# Point mutations in a minibinder against a Parcubacteria GIY-YIG protein

The target is a GIY-YIG domain-containing protein from the Parcubacteria group.

Target sequence: MQFKLPKDNEKYKWTNHVKDKMVYYGISESLIKRVVRHPHRTEEGVATGTTAVMQKATSKTPQEIWVMYQENKNLKRKIQNEIPLTNKKTIISAWRYPGISPVGKAIPIPDEILAELENIWE

The site is rich in basic side chains and spans helix, strand and loop. A 66-residue minibinder faces it mainly with its second and third helices.

Starting binder sequence: SREAARIILSLAEELLAEARKGGRSAAKRGQNKLDKADDKYEDMISEATKRRLSALWRQIEEIANQ

The two are predicted to dock like this:
């Protein structure tokens, strides 16, 4: 079955890395957007300026869906009576964690993903 | 906007009621409809409305994953 890959638009940019992880973990574009928009938990990401968000999946076995993204915040100051520009998010990685991660500890990023991100982040 | 908030929250409440009546399959259909509505209204609703939407959505998710 062919997995449908997301396309970039005004709100979301999708790295090749996250596209690979979406196929590997079976994580759809809709699920990623759901987690980003309605996180159960938000943490600092592993790379500077990134954010990691998650939702718990209710299934027979405990599972969390994690998404790491970078938000390009608009540095322009709000102009009176204008709608602010929407922030664009670069979706960097996503994964499934087969458990329940403790709050206040390092996010449960797989070592393989961490190593792959270090190769991208010169 | 107040209208967008009313529309999406009313939809979420309707879908939760349908999920409670129709079980997992109704809940999964509800999640798909909410994904589309969320895309449509994302930039038109307040953070307070998003939090209310998220609370309703979580109840639908619990049913979808029974």
């Amino acid at each position: 079955m062919q997995f449908k890959l997301p396309k970039d638009n005004e709100k979301y940019k999708w790295t090749n890395h996250v596209k690979d992880k979406m196929v590997y973990y079976g994580i759809s574009e809709s699920l990623i957007k759901r987690v980003v928009r309605h996180p159960h938990r938000t943490e600092e990401g592993v790379a500077t300026g990134t954010t990691a968000v998650m939702q718990k999946a209710t299934s027979k076995t405990p599972q969390e869906i994690w998404v790491m993204y970078q938000e390009n915040k608009n540095l322009k100051r709000k102009i009176q009576n204008e709608i602010p520009l929407t922030n664009k998010k670069t979706i960097i990685s996503a994964w499934r964690y087969p458990g329940i991660s403790p709050v206040g500890k390092a996010i449960p990023i797989p070592d393989e993903i961490l190593a792959e991100l270090e190769n991208i982040w010169e | 906007s107040r209208e967008a908030a009313r529309i999406i929250l009313s939809l979420a409440e309707e879908l939760l009621a349908e999920a409670r009546k129709g079980g997992r399959s109704a809940a999964k259909r509800g999640q798909n409809k909410l994904d589309k509505a969320d895309d449509k209204y994302e930039d038109m609703i307040s953070e307070a409305t998003k939090r209310r939407l998220s609370a309703l959505w979580r109840q639908i998710e619990e049913i979808a994953n029974q």

On helix 2 and the following loop, binder residues Asp35, Asp38, Asp39, Glu42 and Asp43 form a network of salt bridges with target Lys11, Lys33, Arg34 and Arg37. Helix 3 lies against target Arg34, His38, His40 and Thr58.

Each design carries one mutation relative to the parent, meaning the best design up to that point. All structures and binding effects are computed rather than measured, and may be in error.

## 1. Trp57→Tyr

The Trp57→Tyr variant is predicted to be strongly beneficial. On helix 3, tyrosine rests against target Arg34 and His38, just as tryptophan does. Nearby, binder Ser54 gains packing with target His38, while binder Asp38 trades its salt bridge to target Arg37 for packing. The smaller ring may let the helix settle more comfortably, although the contacts alone do not explain so large a gain. This design becomes the parent.

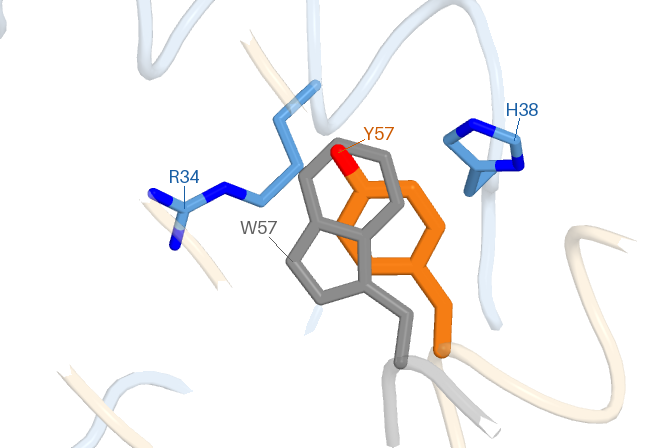
Trp57→Tyr, with the old side chain in gray, the new one in orange, and target Arg34 and His38 in blue. Here and below, any dashes link polar atoms that lie close in one sampled model; a bond that most other predictions lack is treated as absent in the text.

## 2. Lys50→Glu

For the Lys50→Glu variant, predicted affinity falls relative to the parent. Either side chain at this helix 3 position only grazes target His38, and binder Asp38 and Glu42 actually gain interactions with target Arg37. The contacts do not account for the decline, but it cautions against assuming that any added acid suits a basic site. Lys50 stays.

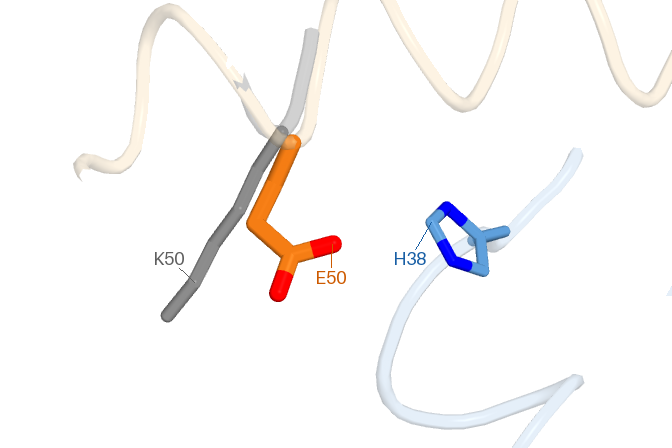
Lys50→Glu beside target His38.

## 3. Glu61→Phe

According to the structural model, Glu61→Phe increases binding to the target. The glutamate on helix 3 hydrogen-bonds to target His40, whereas phenylalanine lies against His40, Lys56 and Thr58. Binder Asp38 also recovers its salt bridge to target Arg37. Lysine and threonine offer nonpolar carbon surface alongside their polar groups, and covering it is probably worth more than the lost hydrogen bond. Phe61 joins Tyr57 in the parent.

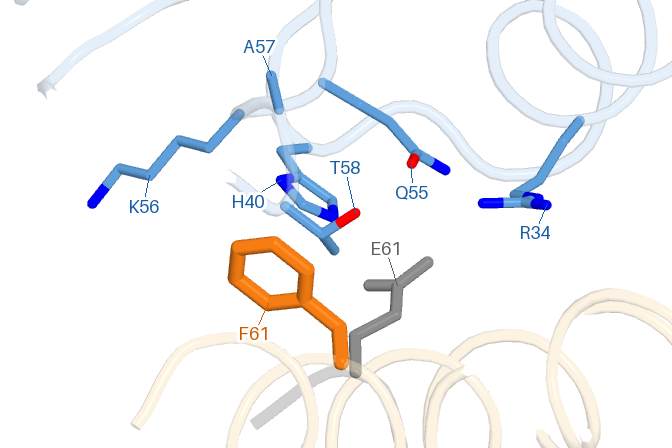
Glu61→Phe among target residues including His40, Lys56 and Thr58.

## 4. Ser54→Arg

The computed verdict on Ser54→Arg is that it is strongly detrimental. Serine on helix 3 both touches and hydrogen-bonds to target His38. Arginine still touches the histidine but bonds to the backbone of target Arg37 instead, and binder Gln31 loses contact with target Arg34. A long, positive side chain is probably a poor fit so close to a basic surface. The parent keeps Ser54.

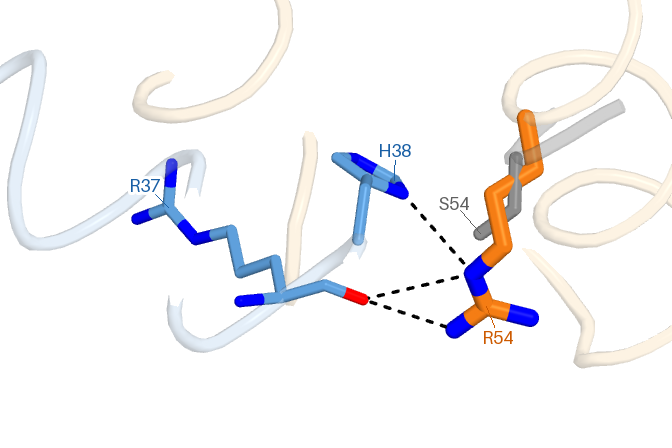
Ser54→Arg with target Arg37 and His38.

## 5. Asp38→Ser

With Asp38→Ser, modelled affinity drops below that of the parent. This helix 2 aspartate links adjacent target residues, making a salt bridge to Arg37 and a hydrogen bond to His38. Serine, shorter and uncharged, retains only the packing against Arg37. New hydrogen bonds from binder Asp39, Ser54 and Tyr57 apparently do not make up for the missing carboxylate, and Asp38 is retained.

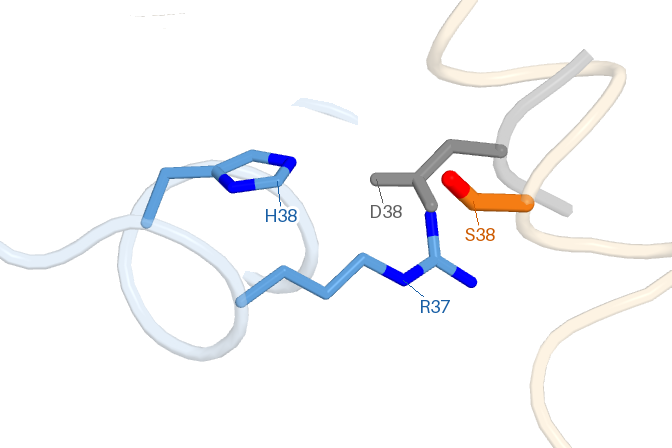
Binder Asp38→Ser facing target Arg37 and His38.

## 6. Gln31→Leu

In the model, Gln31→Leu leaves binding essentially unaffected. Glutamine on helix 2 leans on target Arg34, while leucine makes only glancing contact with Arg34 and Thr58. The glutamine's packing therefore seems to contribute little in this parent, and a nonpolar replacement finds little to cover. The mutation is not carried forward.

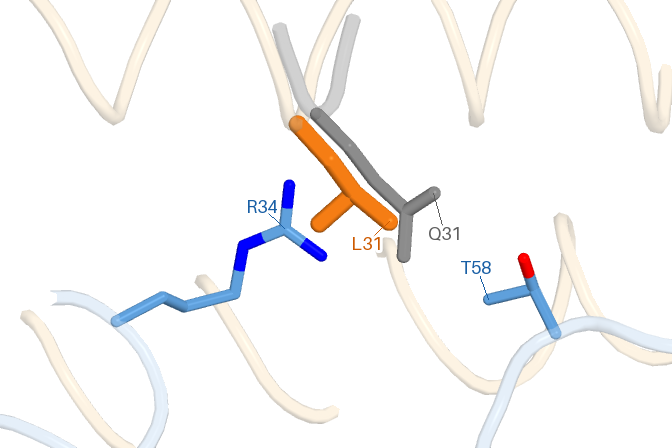
Gln31→Leu near target Arg34 and Thr58.

## 7. Asp43→Glu

The Asp43→Glu mutation is predicted to be of little consequence. In the loop between helices 2 and 3, aspartate touches target Lys11 and forms a salt bridge with it. Glutamate keeps the contact without the bridge. A negative charge near the lysine may be sufficient here, even without close pairing. The parent is unchanged.

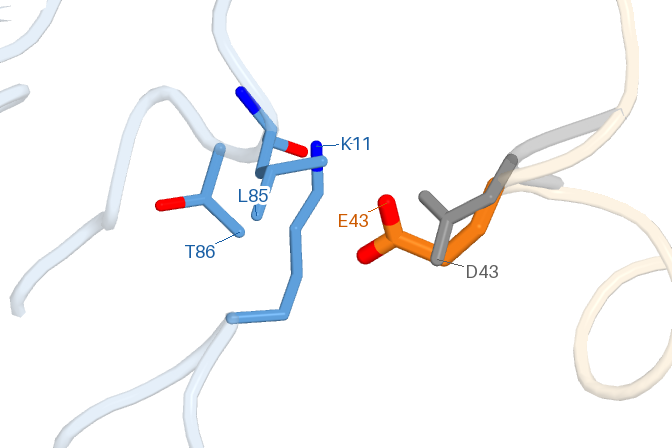
Asp43→Glu with target Lys11, Leu85 and Thr86.

## 8. Asp35→Leu

For the Asp35→Leu variant, expected affinity falls steeply. In the parent, this helix 2 aspartate sits against target Arg34 in a salt bridge. With leucine, the binder cannot be placed reliably on the target, so no new contacts can be described. Removing the arginine's charged partner is a plausible cause. Asp35 remains.

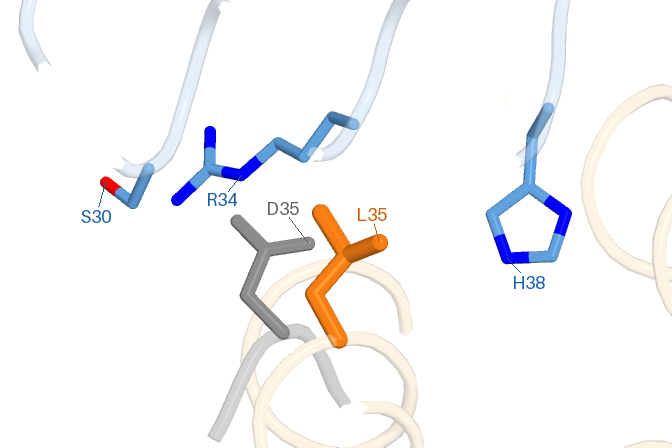
Asp35→Leu with target Ser30, Arg34 and His38.

## 9. Asp35→Trp

The structural model indicates that Asp35→Trp greatly decreases binding. Tryptophan hydrogen-bonds to target Ser30 and lies across Lys33 and Arg34, but it cannot replace the salt bridge to Arg34. Packing also disappears between binder Gln31 and target Arg34, and between binder Asp38 and target Arg37. A broader contact appears to be no substitute for the charge pair, and the mutation is set aside.

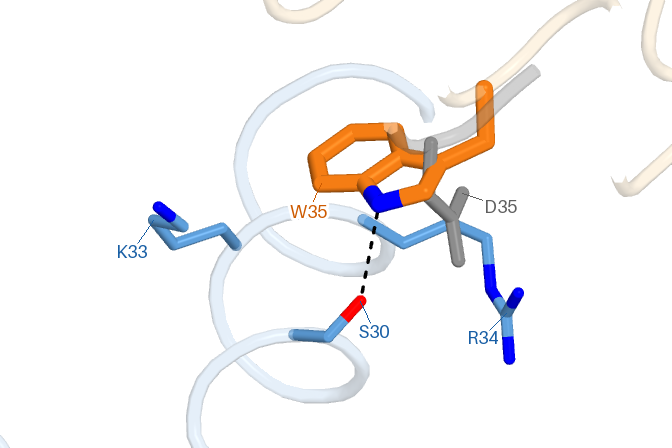
Asp35→Trp beside target Ser30, Lys33 and Arg34.

## 10. Asp35→Tyr

By prediction, Asp35→Tyr is highly detrimental. The carboxylate that pairs with target Arg34 is again absent, and no dependable arrangement of the complex emerges. Leucine, tryptophan and tyrosine are all uncharged and larger than aspartate, so their results suggest a need for a compact acid without separating charge from size. The parent keeps Asp35.

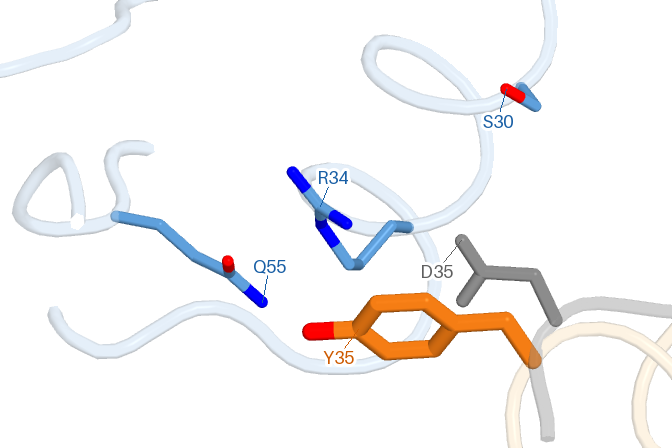
Asp35→Tyr with target Ser30, Arg34 and Gln55.

## 11. Lys50→Tyr

With Lys50→Tyr, computed affinity falls far below that of the parent. Tyrosine makes fuller contact with target His38, which lysine scarcely reaches. Elsewhere, binder Gln31 parts from target Arg34, and packing against target Arg37 passes from binder Asp38 to Asp39. The ring may gain its contact at the cost of shifting helix 2, though this would not explain the glutamate result at the same position. Lys50 is retained.

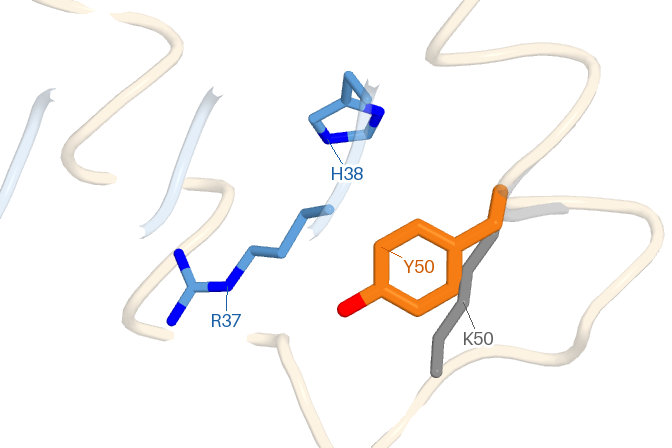
Lys50→Tyr near target Arg37 and His38.

## 12. Arg58→Thr

According to the model, Arg58→Thr weakens binding. Arginine extends from helix 3 to rest on target His40, while threonine makes no consistent contact with the target. Reach is the likely difference, and it suggests that a positive residue can be useful even at a basic site if its side chain finds a surface to cover. Arg58 stays.

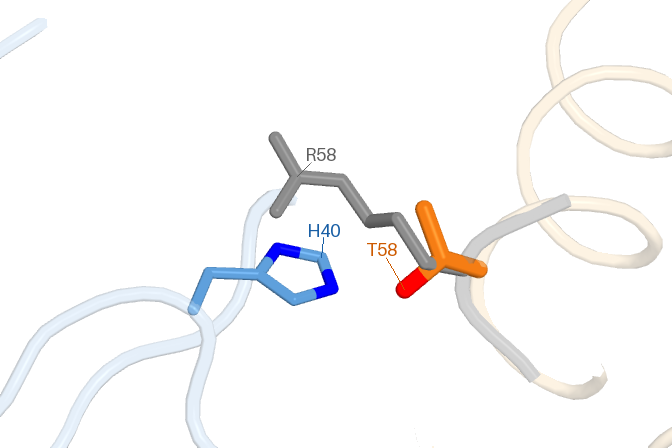
Binder Arg58→Thr opposite target His40.

## 13. Phe61→Leu

The predicted verdict on Phe61→Leu is favorable. Leucine gives up the contact with target His40 but stays against Lys56 and Thr58. Helix 2 also engages this region: binder Arg24 meets target Lys60, binder Lys28 meets target Thr58, and binder Gln31 hydrogen-bonds to that threonine. Binder Asp35, Asp38 and Asp43 lose some packing but keep their salt bridges. A smaller hydrophobic side chain may let the target loop approach more closely. Leu61 replaces Phe61 in the parent.

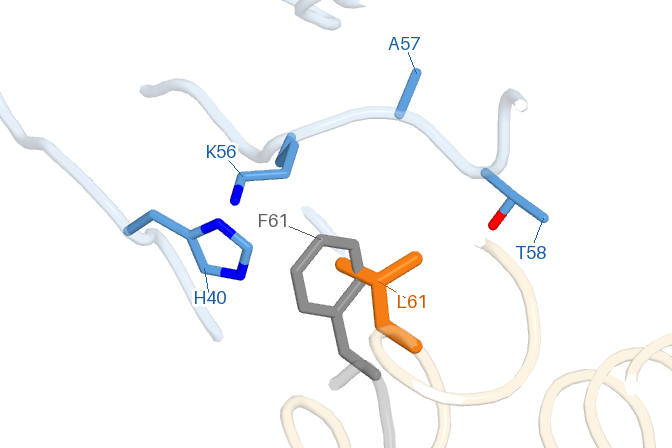
Phe61→Leu with target His40, Lys56, Ala57 and Thr58.

## 14. Leu53→Asn

For the Leu53→Asn variant, predicted affinity drops sharply. Leucine on helix 3 provides a nonpolar surface for target His38, which the polar asparagine hardly contacts. Binder Asp38 also loses its salt bridge to target Arg37, and binder Lys28 and Gln31 release target Thr58. New hydrogen bonds to the target backbone do not appear to compensate, suggesting that hydrophobic support of the histidine helps seat the wider interface. Leu53 is kept.

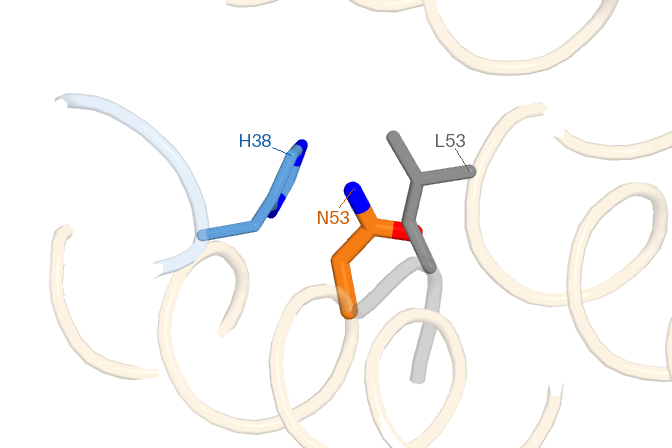
Leu53→Asn beside target His38.

## 15. Asp43→Met

In the structural model, Asp43→Met greatly reduces binding. Methionine touches target Lys11 and Thr86 but loses the aspartate's salt bridge to Lys11. Glutamate also lacks that bridge yet is tolerated in an earlier parent, so the loss of negative charge is the more likely cause. The parent retains Asp43.

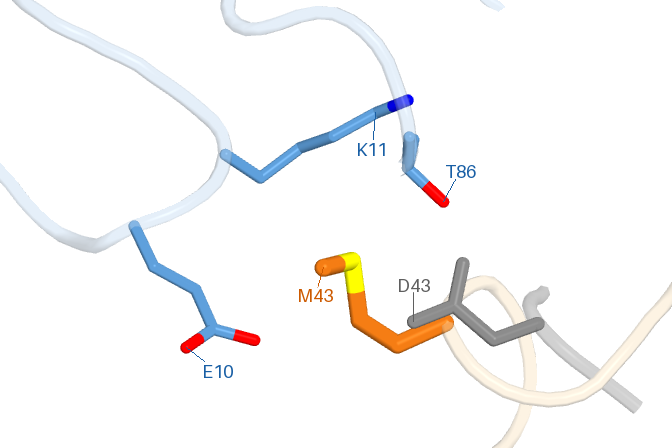
Asp43→Met with target Glu10, Lys11 and Thr86.

## 16. Ser54→His

The Ser54→His mutation is computed to be strongly detrimental. Histidine preserves serine's packing and hydrogen bond with target His38, and adds packing and a backbone hydrogen bond with target Pro39. Farther away, however, binder Arg24 and Lys28 separate from target Lys60 and Thr58. Together with the arginine result, this suggests that bulk at position 54 disturbs the overall fit despite making local contacts. Ser54 remains.

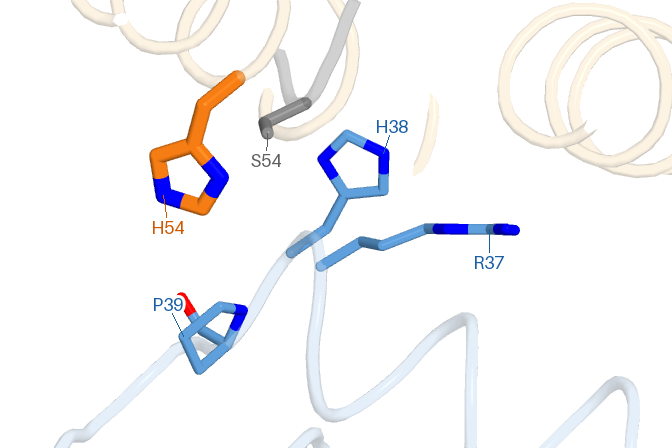
Ser54→His with target Arg37, His38 and Pro39.

## The final design and what the target favors

The best binder overall is design 13, which carries Trp57→Tyr and Glu61→Leu relative to the start. It is predicted to bind far better than the starting design, and its interface is modelled with confidence.

Final binder sequence: SREAARIILSLAEELLAEARKGGRSAAKRGQNKLDKADDKYEDMISEATKRRLSALYRQILEIANQ

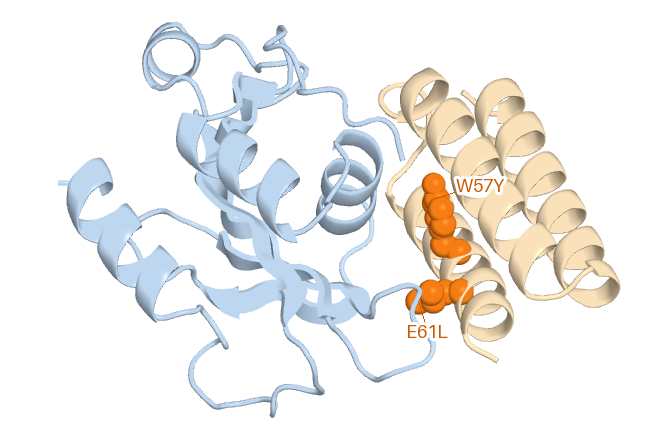
The whole final complex, with the target in pale blue, the binder in pale orange and the side chains that differ from the start as orange spheres.

The predictions favor an acidic face on binder helix 2 and its adjoining loop. Aspartate is preferred at position 35, opposite target Arg34, and at position 38, between target Arg37 and His38. Either acid serves at position 43, near target Lys11. Binder Asp39 and Glu42 complete the salt-bridge network, although neither is varied here.

On helix 3, the predictions favor a close fit around target His38, supplied by nonpolar Leu53, small, hydrogen-bonding Ser54, and tyrosine rather than tryptophan at position 57. Binder Arg58 has the length to reach target His40. Position 61 does best with a medium-sized hydrophobic residue against target Lys56 and Thr58, with leucine ahead of phenylalanine and phenylalanine ahead of glutamate.

The predictions disfavor neutralizing binder positions 35, 38 or 43, making 53 polar, enlarging 54, shortening 58, or replacing Lys50 with glutamate or tyrosine. Larger side chains at 35, 50 and 54 can add local contacts while lowering predicted affinity, so a new contact is best judged alongside what the rest of the interface gives up.